Engineer: The target is a DUF6881 domain-containing protein from Actinomycetes: MRYLRVEWHHDFPEEPVKLYSEIDDEGYELRKVQVFRDERLERADAETETAATGLSEVPIGPVEEIDAQEEFSASTITRAEFEHIWSRAAGPGDEPGPVTR

The starting binder is a nanobody: EVQLLESGGGLVQPGGSLRLSCAASGFNFIFSFLSWVRQAPGKGPEWVSGIIDITRSIYYADSVKGRFTISRDNSKNTLYLQMNSLRAEDTAVYYCAKVRLKDIETLKGYRGQGTLVTVSS

Predicted structure:
Amino acid sequence: MRYLRVEWHHDFPEEPVKLYSEIDDEGYELRKVQVFRDERLERADAETETAATGLSEVPIGPVEEIDAQEEFSASTITRAEFEHIWSRAAGPGDEPGPVTR
Amino acid sequence: EVQLLESGGGLVQPGGSLRLSCAASGFNFIFSFLSWVRQAPGKGPEWVSGIIDITRSIYYADSVKGRFTISRDNSKNTLYLQMNSLRAEDTAVYYCAKVRLKDIETLKGYRGQGTLVTVSS
């Protein structure tokens, strides 16, 4: 299990500027968070996706091969770092309301 | 290394349909903006449509929106362009290209030999 942060250097307004991925030992994404230029967060897993955010259908390659591309900056992150951004990316349907009595 | 090979071009009447294929090879395609680019006789290249696997995003030029459909079969590493309601103005050599998202206008990373589509009565 590994966790990646990928920064995507572009000026296109519709695509995310950062991607965070939880990746299994075969290279497939299990969970993903996308950060957009306006700082909006979207997330996906095997059961939940949005129009703009869903799991890759092909294996994610080595982080070094992604980072070698001028368009990207990629690094390994900790599980704790991933869980933090995952929690921040809870969508409207995934967020519990304030607990009130 | 990315290798791109187009096929499926030909002669078709106006209003007709044609499907182009692009055989792609290499690895880490999921971060690539794979595109169809066309060049009409005597004109500069024109970006037509593109797809990004990692975000599952699809884009079309206004001139083809509603008539053309881009798709990809990742099990075969193949990019498709379904062209419907063809017009004489769609006559061009069509290229499959790997471009960076910020380089759409320059077509940096352009690959492939192209396949000719002729729309004529």
């Amino acid at each position: 299990m590994r966790y990646l942060r990928v920064e995507w250097h572009h000026d296109f307004p519709e695509e995310p500027v950062k991607l965070y991925s939880e990746i299994d030992d075969e290279g497939y994404e299990l969970r993903k968070v996308q950060v957009f230029r306006d700082e909006r967060l979207e997330r996906a897993d095997a059961e939940t996706e949005t129009a703009a955010t869903g799991l890759s259908e092909v294996p994610i390659g080595p982080v070094e091969e992604i980072d070698a591309q001028e368009e990207f900056s990629a690094s390994t992150i900790t599980r704790a770092e991933f869980e933090h951004i995952w929690s921040r990316a809870a969508g409207p349907g995934d967020e519990p309301g304030p607990v009130t009595r | 290394e990315v290798q791109l090979l187009e096929s499926g071009g030909g002669l078709v009447q106006p209003g007709g349909s044609l499907r182009l294929s692009c055989a792609a090879s290499g690895f880490n395609f999921i971060f690539s903006f794979l595109s169809w680019v066309r060049q009409a006789p005597g004109k500069g290249p024109e970006w037509v449509s593109g797809i990004i696997d990692i975000t599952r995003s699809i884009y079309y030029a206004d001139s083809v929106k509603g008539r053309f459909t881009i798709s990809r079969d990742n099990s075969k590493n193949t990019l498709y362009l379904q062209m419907n309601s063809l017009r004489a103005e769609d006559t061009a050599v069509y290229y499959c290209a790997k471009v960076r998202l910020k380089d759409i206008e320059t077509l940096k990373g352009y690959r492939g030999q192209g396949t000719l589509v002729t729309v004529s009565s």

Where do they meet?

Analyst: Every structure and binding effect here is computed, not measured. Numbering runs sequentially along each chain, without an antibody scheme.

The site mixes hydrophobic patches with acidic side chains. The binder's CDR1 loop lies against target V6, V58, I60, I66 and F72. CDR2 covers target W8 and P16 and makes polar contacts with E15, K32 and E49. CDR3 reaches target W8, H10, F12, E15, E70 and E71. Each candidate is compared with the best design so far, the template.

Engineer: Does the I30→A candidate, in CDR1, hold on to the target more tightly?

Analyst: Seemingly yes, by a large predicted margin, and it becomes the template. Isoleucine rests on target V58 and I60. Alanine keeps I60, while binder framework residue N74 gains a hydrogen bond to the backbone of target E57. A smaller side chain may let the neighbouring surfaces settle together.

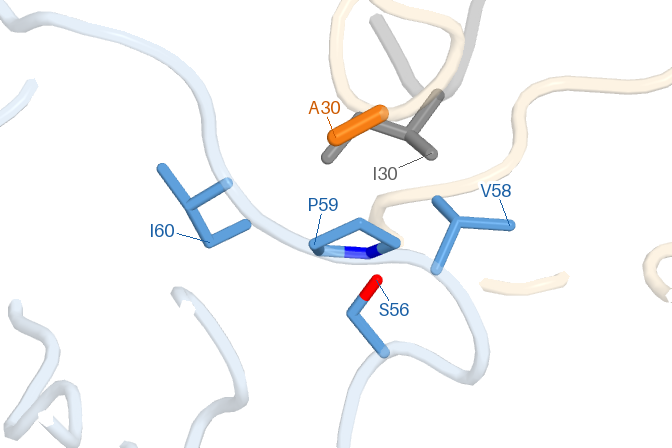
I30→A near target V58 and I60, with the old side chain gray, the new one orange and target residues blue. Only one of the repeated predictions is pictured each time, with dashes for its possible hydrogen bonds; some don't hold up in repeat predictions, and the text doesn't count them.

Engineer: Could you check whether R56→S, in CDR2, gives the target a stronger partner?

Analyst: No, a far weaker one is predicted. Arginine forms salt bridges with target E49 and E57, whereas serine only grazes target G54. Binder A30 also loses target I60. Serine probably lacks the reach and charge this acidic pair favors.

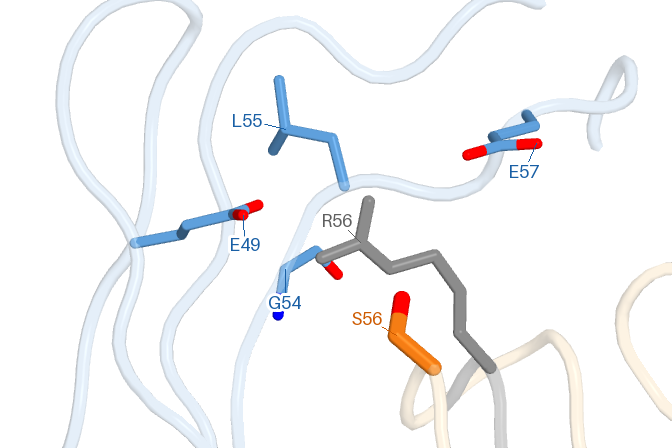
R56→S beside target E49, G54 and E57.

Engineer: Tell me if K102→R, in CDR3, compromises binding.

Analyst: No, predicted binding is about the same, and the template keeps lysine. Both side chains form a salt bridge with target E70, so one long cation seems to stand in for the other.

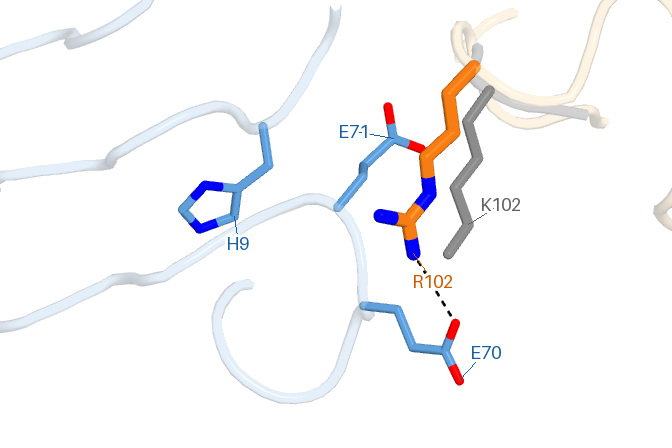
K102→R with target H9, E70 and E71.

Engineer: Do F29→L and F31→N together, in CDR1, do anything to binding at all?

Analyst: Yes, they are predicted to weaken it greatly. In the template, F29 brushes target V58, and F31 nestles among target V6, I60, I66 and F72. The candidate cannot be placed reliably, so its contacts are unknown. Polar asparagine would plausibly suit that oily patch poorly, but the two swaps' effects cannot be separated.

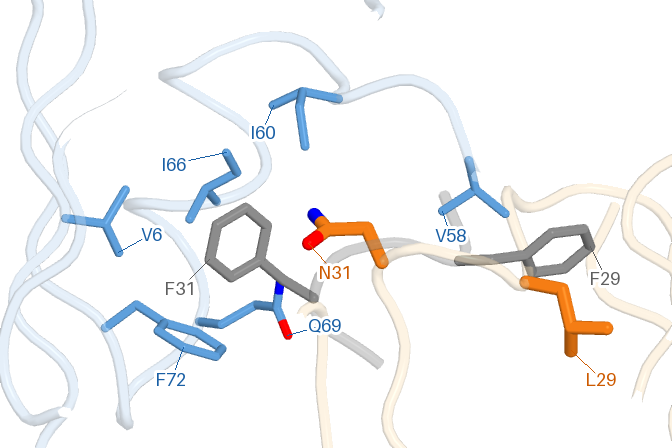
F29→L and F31→N laid onto the template's pose, near target V6, V58, I60, I66 and F72.

Engineer: Would K102→N bind the target better or worse than the template?

Analyst: Better, by the prediction, and it is carried forward. The salt bridge to target E70 goes. Asparagine instead lies against target H10 and D11, hydrogen bonding to both the backbone and side chain of D11. These short-range bonds seem worth more than a flexible lysine's charge pair.

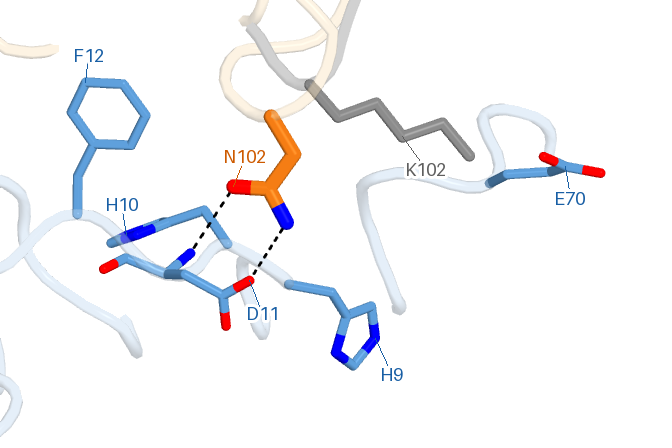
K102→N among target H10, D11 and E70.

Engineer: Does N28→S, in CDR1, tighten the hold?

Analyst: Seemingly not; the modelled grip stays similar, and the template stands. Asparagine skims target I60 to P62, E65 and I66. Serine makes a backbone hydrogen bond to target E65, apparently too little to matter.

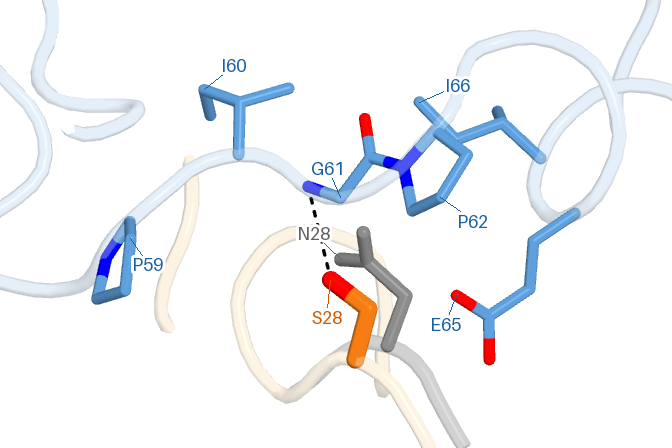
N28→S beside target I60, G61, P62 and E65.

Engineer: Could you check whether A30→I with F31→I makes a stronger partner?

Analyst: No, a far weaker one is expected. Binder I30 leans on target V58, while I31 keeps target I66 and F72 but misses V6 and I60, which phenylalanine reaches. Restoring I30 undoes a favorable swap, so the cost of losing the ring is unclear.

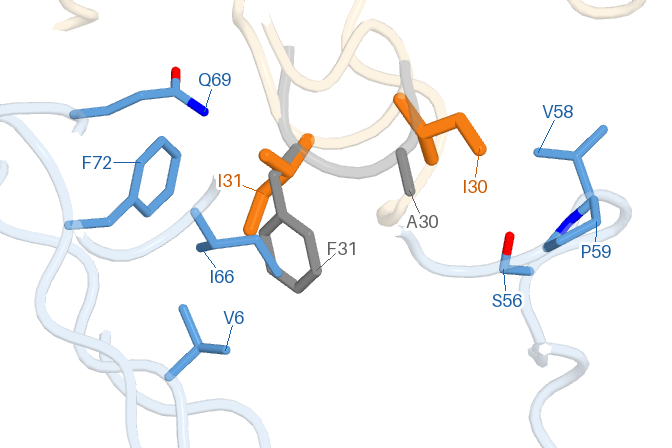
A30→I and F31→I with target V6, V58, I66 and F72.

Engineer: Tell me if T55→P, in CDR2, compromises binding.

Analyst: Yes, predicted binding is badly compromised. Threonine touches target P16 and hydrogen bonds to E15. Proline adds contact with target W8 and L19 but cannot donate that bond. Binder I54 also loses its backbone bond to target K32, suggesting that the rigid ring distorts the loop.

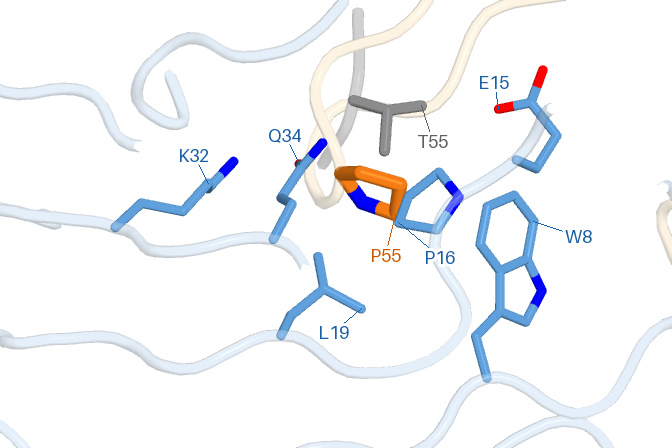
T55→P among target W8, E15, P16, L19 and K32.

Engineer: Does L101→Y, in CDR3, do anything to binding?

Analyst: Yes, it weakens it in the prediction. Leucine fits among target W8, H10, F12 and E15, with a backbone bond to E71. Tyrosine lies on target D11 and F12 instead, and binder N102 loses its bonds to D11. The ring may be too bulky for leucine's place.

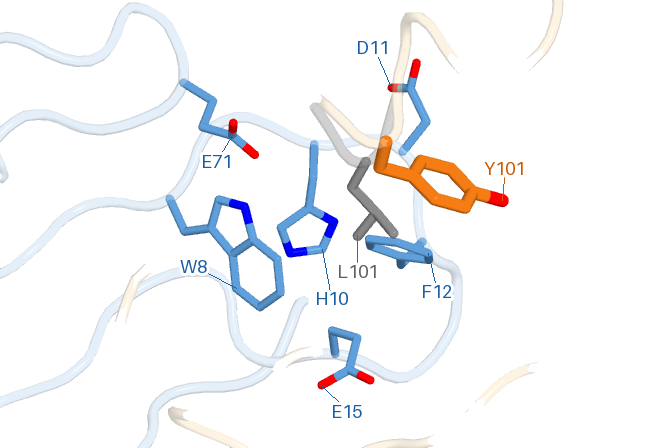
L101→Y with target W8, H10, D11 and F12.

Engineer: Would N28→T with N102→D bind better or worse?

Analyst: Neither; it is computed to be about the same, so the template stays. Binder T28 settles on target G61 and hydrogen bonds to E65. Binder D102 keeps the bond to target D11's backbone but loses the one to its side chain, and brings like charges together. A gain and a loss may cancel.

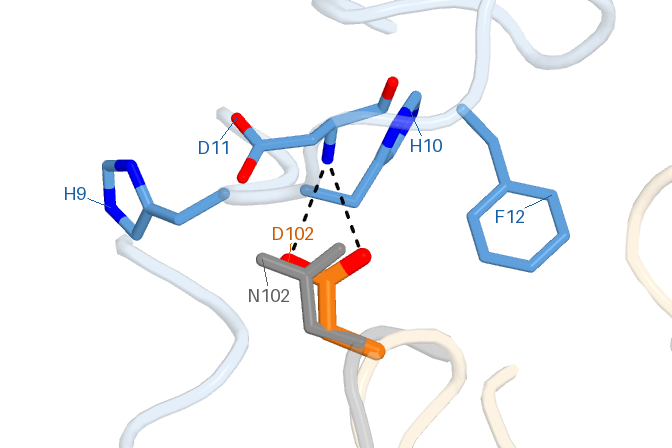
N102→D beside target H10 and D11.

Engineer: Does the T55→K candidate hold on more tightly?

Analyst: Seemingly not; its predicted grip loosens sharply. Lysine trades threonine's hydrogen bond for a salt bridge with target E15 and adds contacts with W8, Q34 and G54. However, binder I52 and S57 both lose E15. The long side chain probably disrupts the arrangement around that glutamate, despite the matching charge.

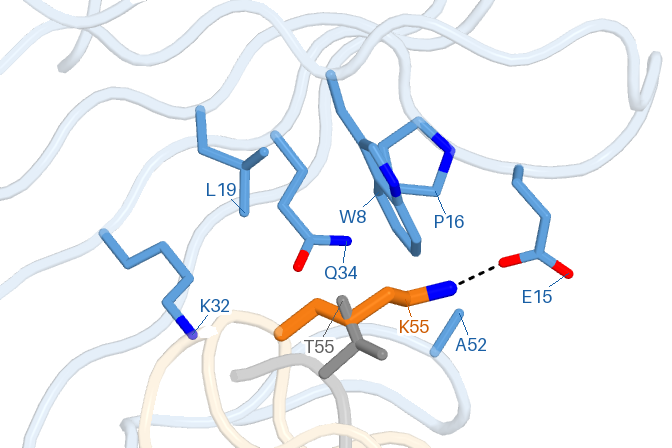
T55→K among target W8, E15, P16 and Q34.

Engineer: Could you check whether F31→H gives the target a stronger partner?

Analyst: No, an equivalent one is predicted, and phenylalanine stays. Histidine keeps target I60, I66 and F72, loses V6 and adds a backbone bond to Q69. Another flat ring seems acceptable here, even a more polar one.

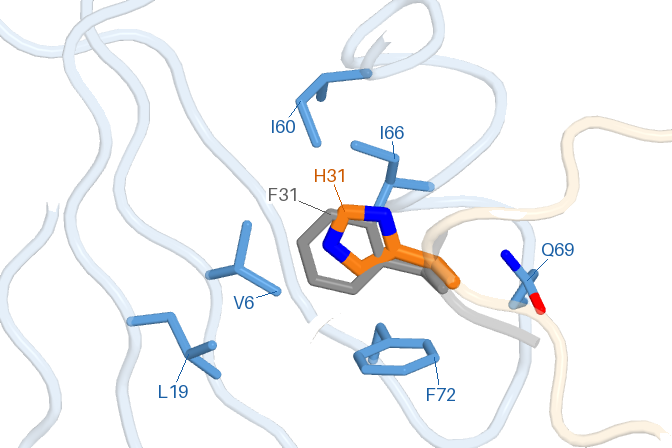
F31→H with target V6, I60, I66, Q69 and F72.

Engineer: Tell me if N28→W in CDR1, with R100→Y in CDR3, compromises binding.

Analyst: It doesn't; predicted binding strengthens, and both swaps enter the template. Where asparagine makes only glancing contact, tryptophan spreads across target P59, I60, G61 and P62 and hydrogen bonds to E65. Binder Y100 stays against target E71 but gives up arginine's salt bridge to E70. Proline and glycine offer a good surface for a broad ring, which may explain the gain, though neither swap is seen alone.

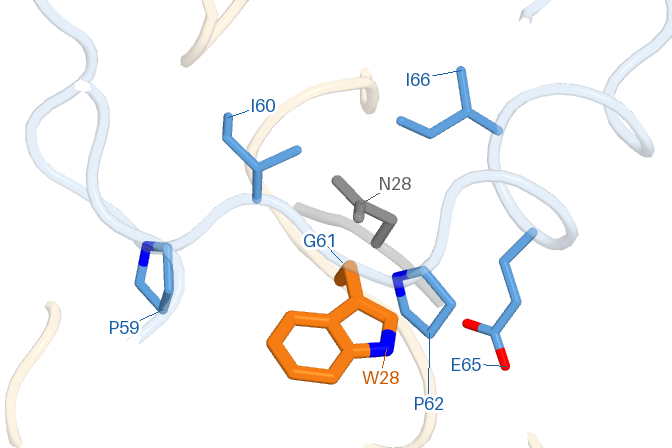
N28→W beside target P59, I60, G61, P62 and E65.

Engineer: Does F29→S do anything to binding at all?

Analyst: Yes, computed binding weakens. Phenylalanine only brushes target V58, and serine only brushes Q69, but binder W28 loses its seat on target P59, I60 and G61. F29 may therefore support the loop shape that positions its neighbour.

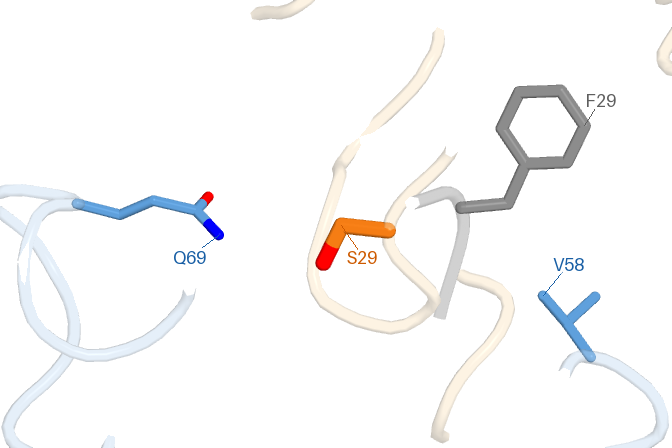
F29→S with target V58 and Q69.

Engineer: Would T55→F with Y59→H, both in CDR2, bind better or worse?

Analyst: Far worse than the template, as modelled. Binder H59 keeps tyrosine's hydrogen bond to target E15. Binder F55 contacts target W8, P16, L19 and F72 but forfeits threonine's bond to E15, and binder L101 comes off W8. Crowding at position 55 would fit, although the histidine may contribute.

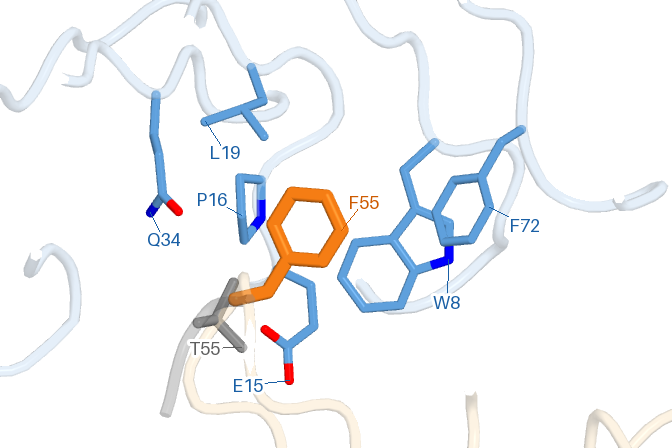
T55→F among target W8, E15, P16, L19 and F72.

Engineer: Does L101→Y tighten the hold now that the template carries W28 and Y100?

Analyst: Seemingly not; the predicted grip loosens again. Tyrosine merely grazes target E71, without leucine's backbone bond or its fit against target W8, H10, F12 and E15. A loss in both backgrounds suggests a mismatch in shape.

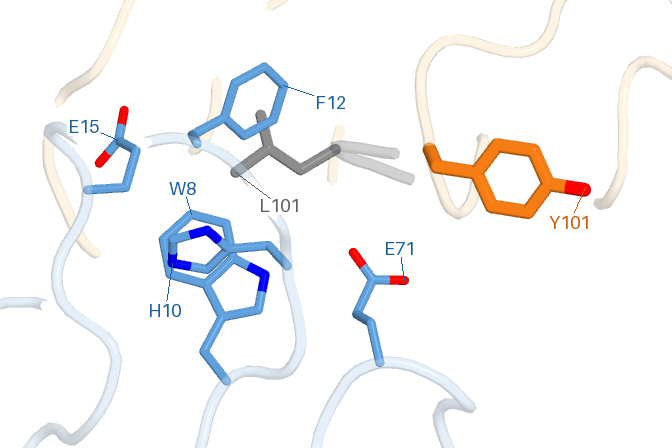
L101→Y near target W8, H10, F12, E15 and E71.

Engineer: Could you check whether I54→Q in CDR2, with K98→N in CDR3, makes a stronger partner?

Analyst: No, a far weaker one is predicted. Like isoleucine, glutamine touches target L19 and bonds to K32 through its backbone. Binder N98 loses lysine's faint contact with target Q69, and binder L101 loses E15, while binder K108 gains bonds to target Q69 and E71. These contacts don't explain so large a drop.

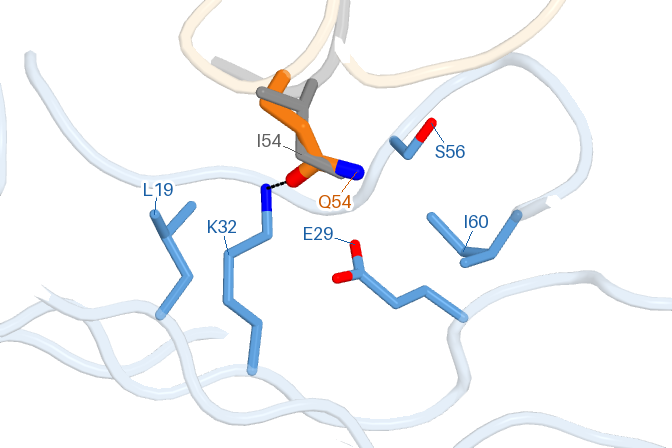
I54→Q beside target L19, E29 and K32.

Engineer: Which design ranks best overall?

Analyst: The one carrying N28→W, I30→A, R100→Y and K102→N, with a confidently modelled interface and far better predicted binding than the start: EVQLLESGGGLVQPGGSLRLSCAASGFWFAFSFLSWVRQAPGKGPEWVSGIIDITRSIYYADSVKGRFTISRDNSKNTLYLQMNSLRAEDTAVYYCAKVYLNDIETLKGYRGQGTLVTVSS

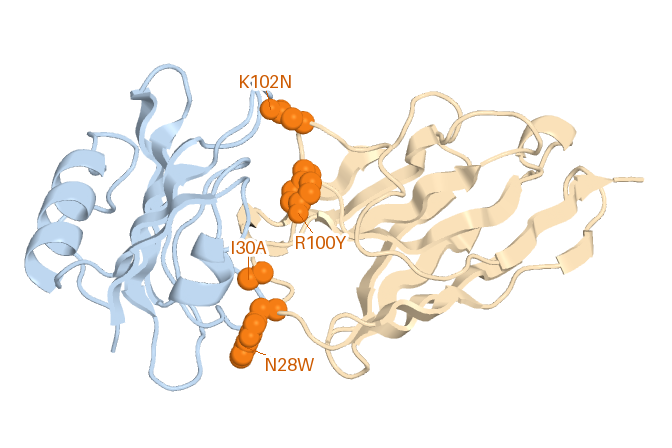
The whole final complex, with the target pale blue, the binder pale orange and side chains that differ from the start as orange spheres.

Engineer: What does this target want from a binder?

Analyst: In CDR1, the predictions favor small alanine at 30 and a flat ring at 31, phenylalanine or histidine, against target I60, I66 and F72. They also favor tryptophan at 28 over target P59 to P62, at least alongside binder Y100, with F29 retained as a likely support.

In CDR2, they favor compact threonine at 55, which joins binder S57 and Y59 in hydrogen bonding to target E15, and arginine at 56 to bridge target E49 and E57. In CDR3, they favor leucine at 101 against target W8, H10 and F12, and a neutral amide at 102 to bond with target D11.

They argue against proline, lysine and probably phenylalanine at 55, serine at 29 or 56, isoleucine at 30 and tyrosine at 101. A swap that adds contacts of its own can still lower predicted binding when nearby binder residues lose theirs.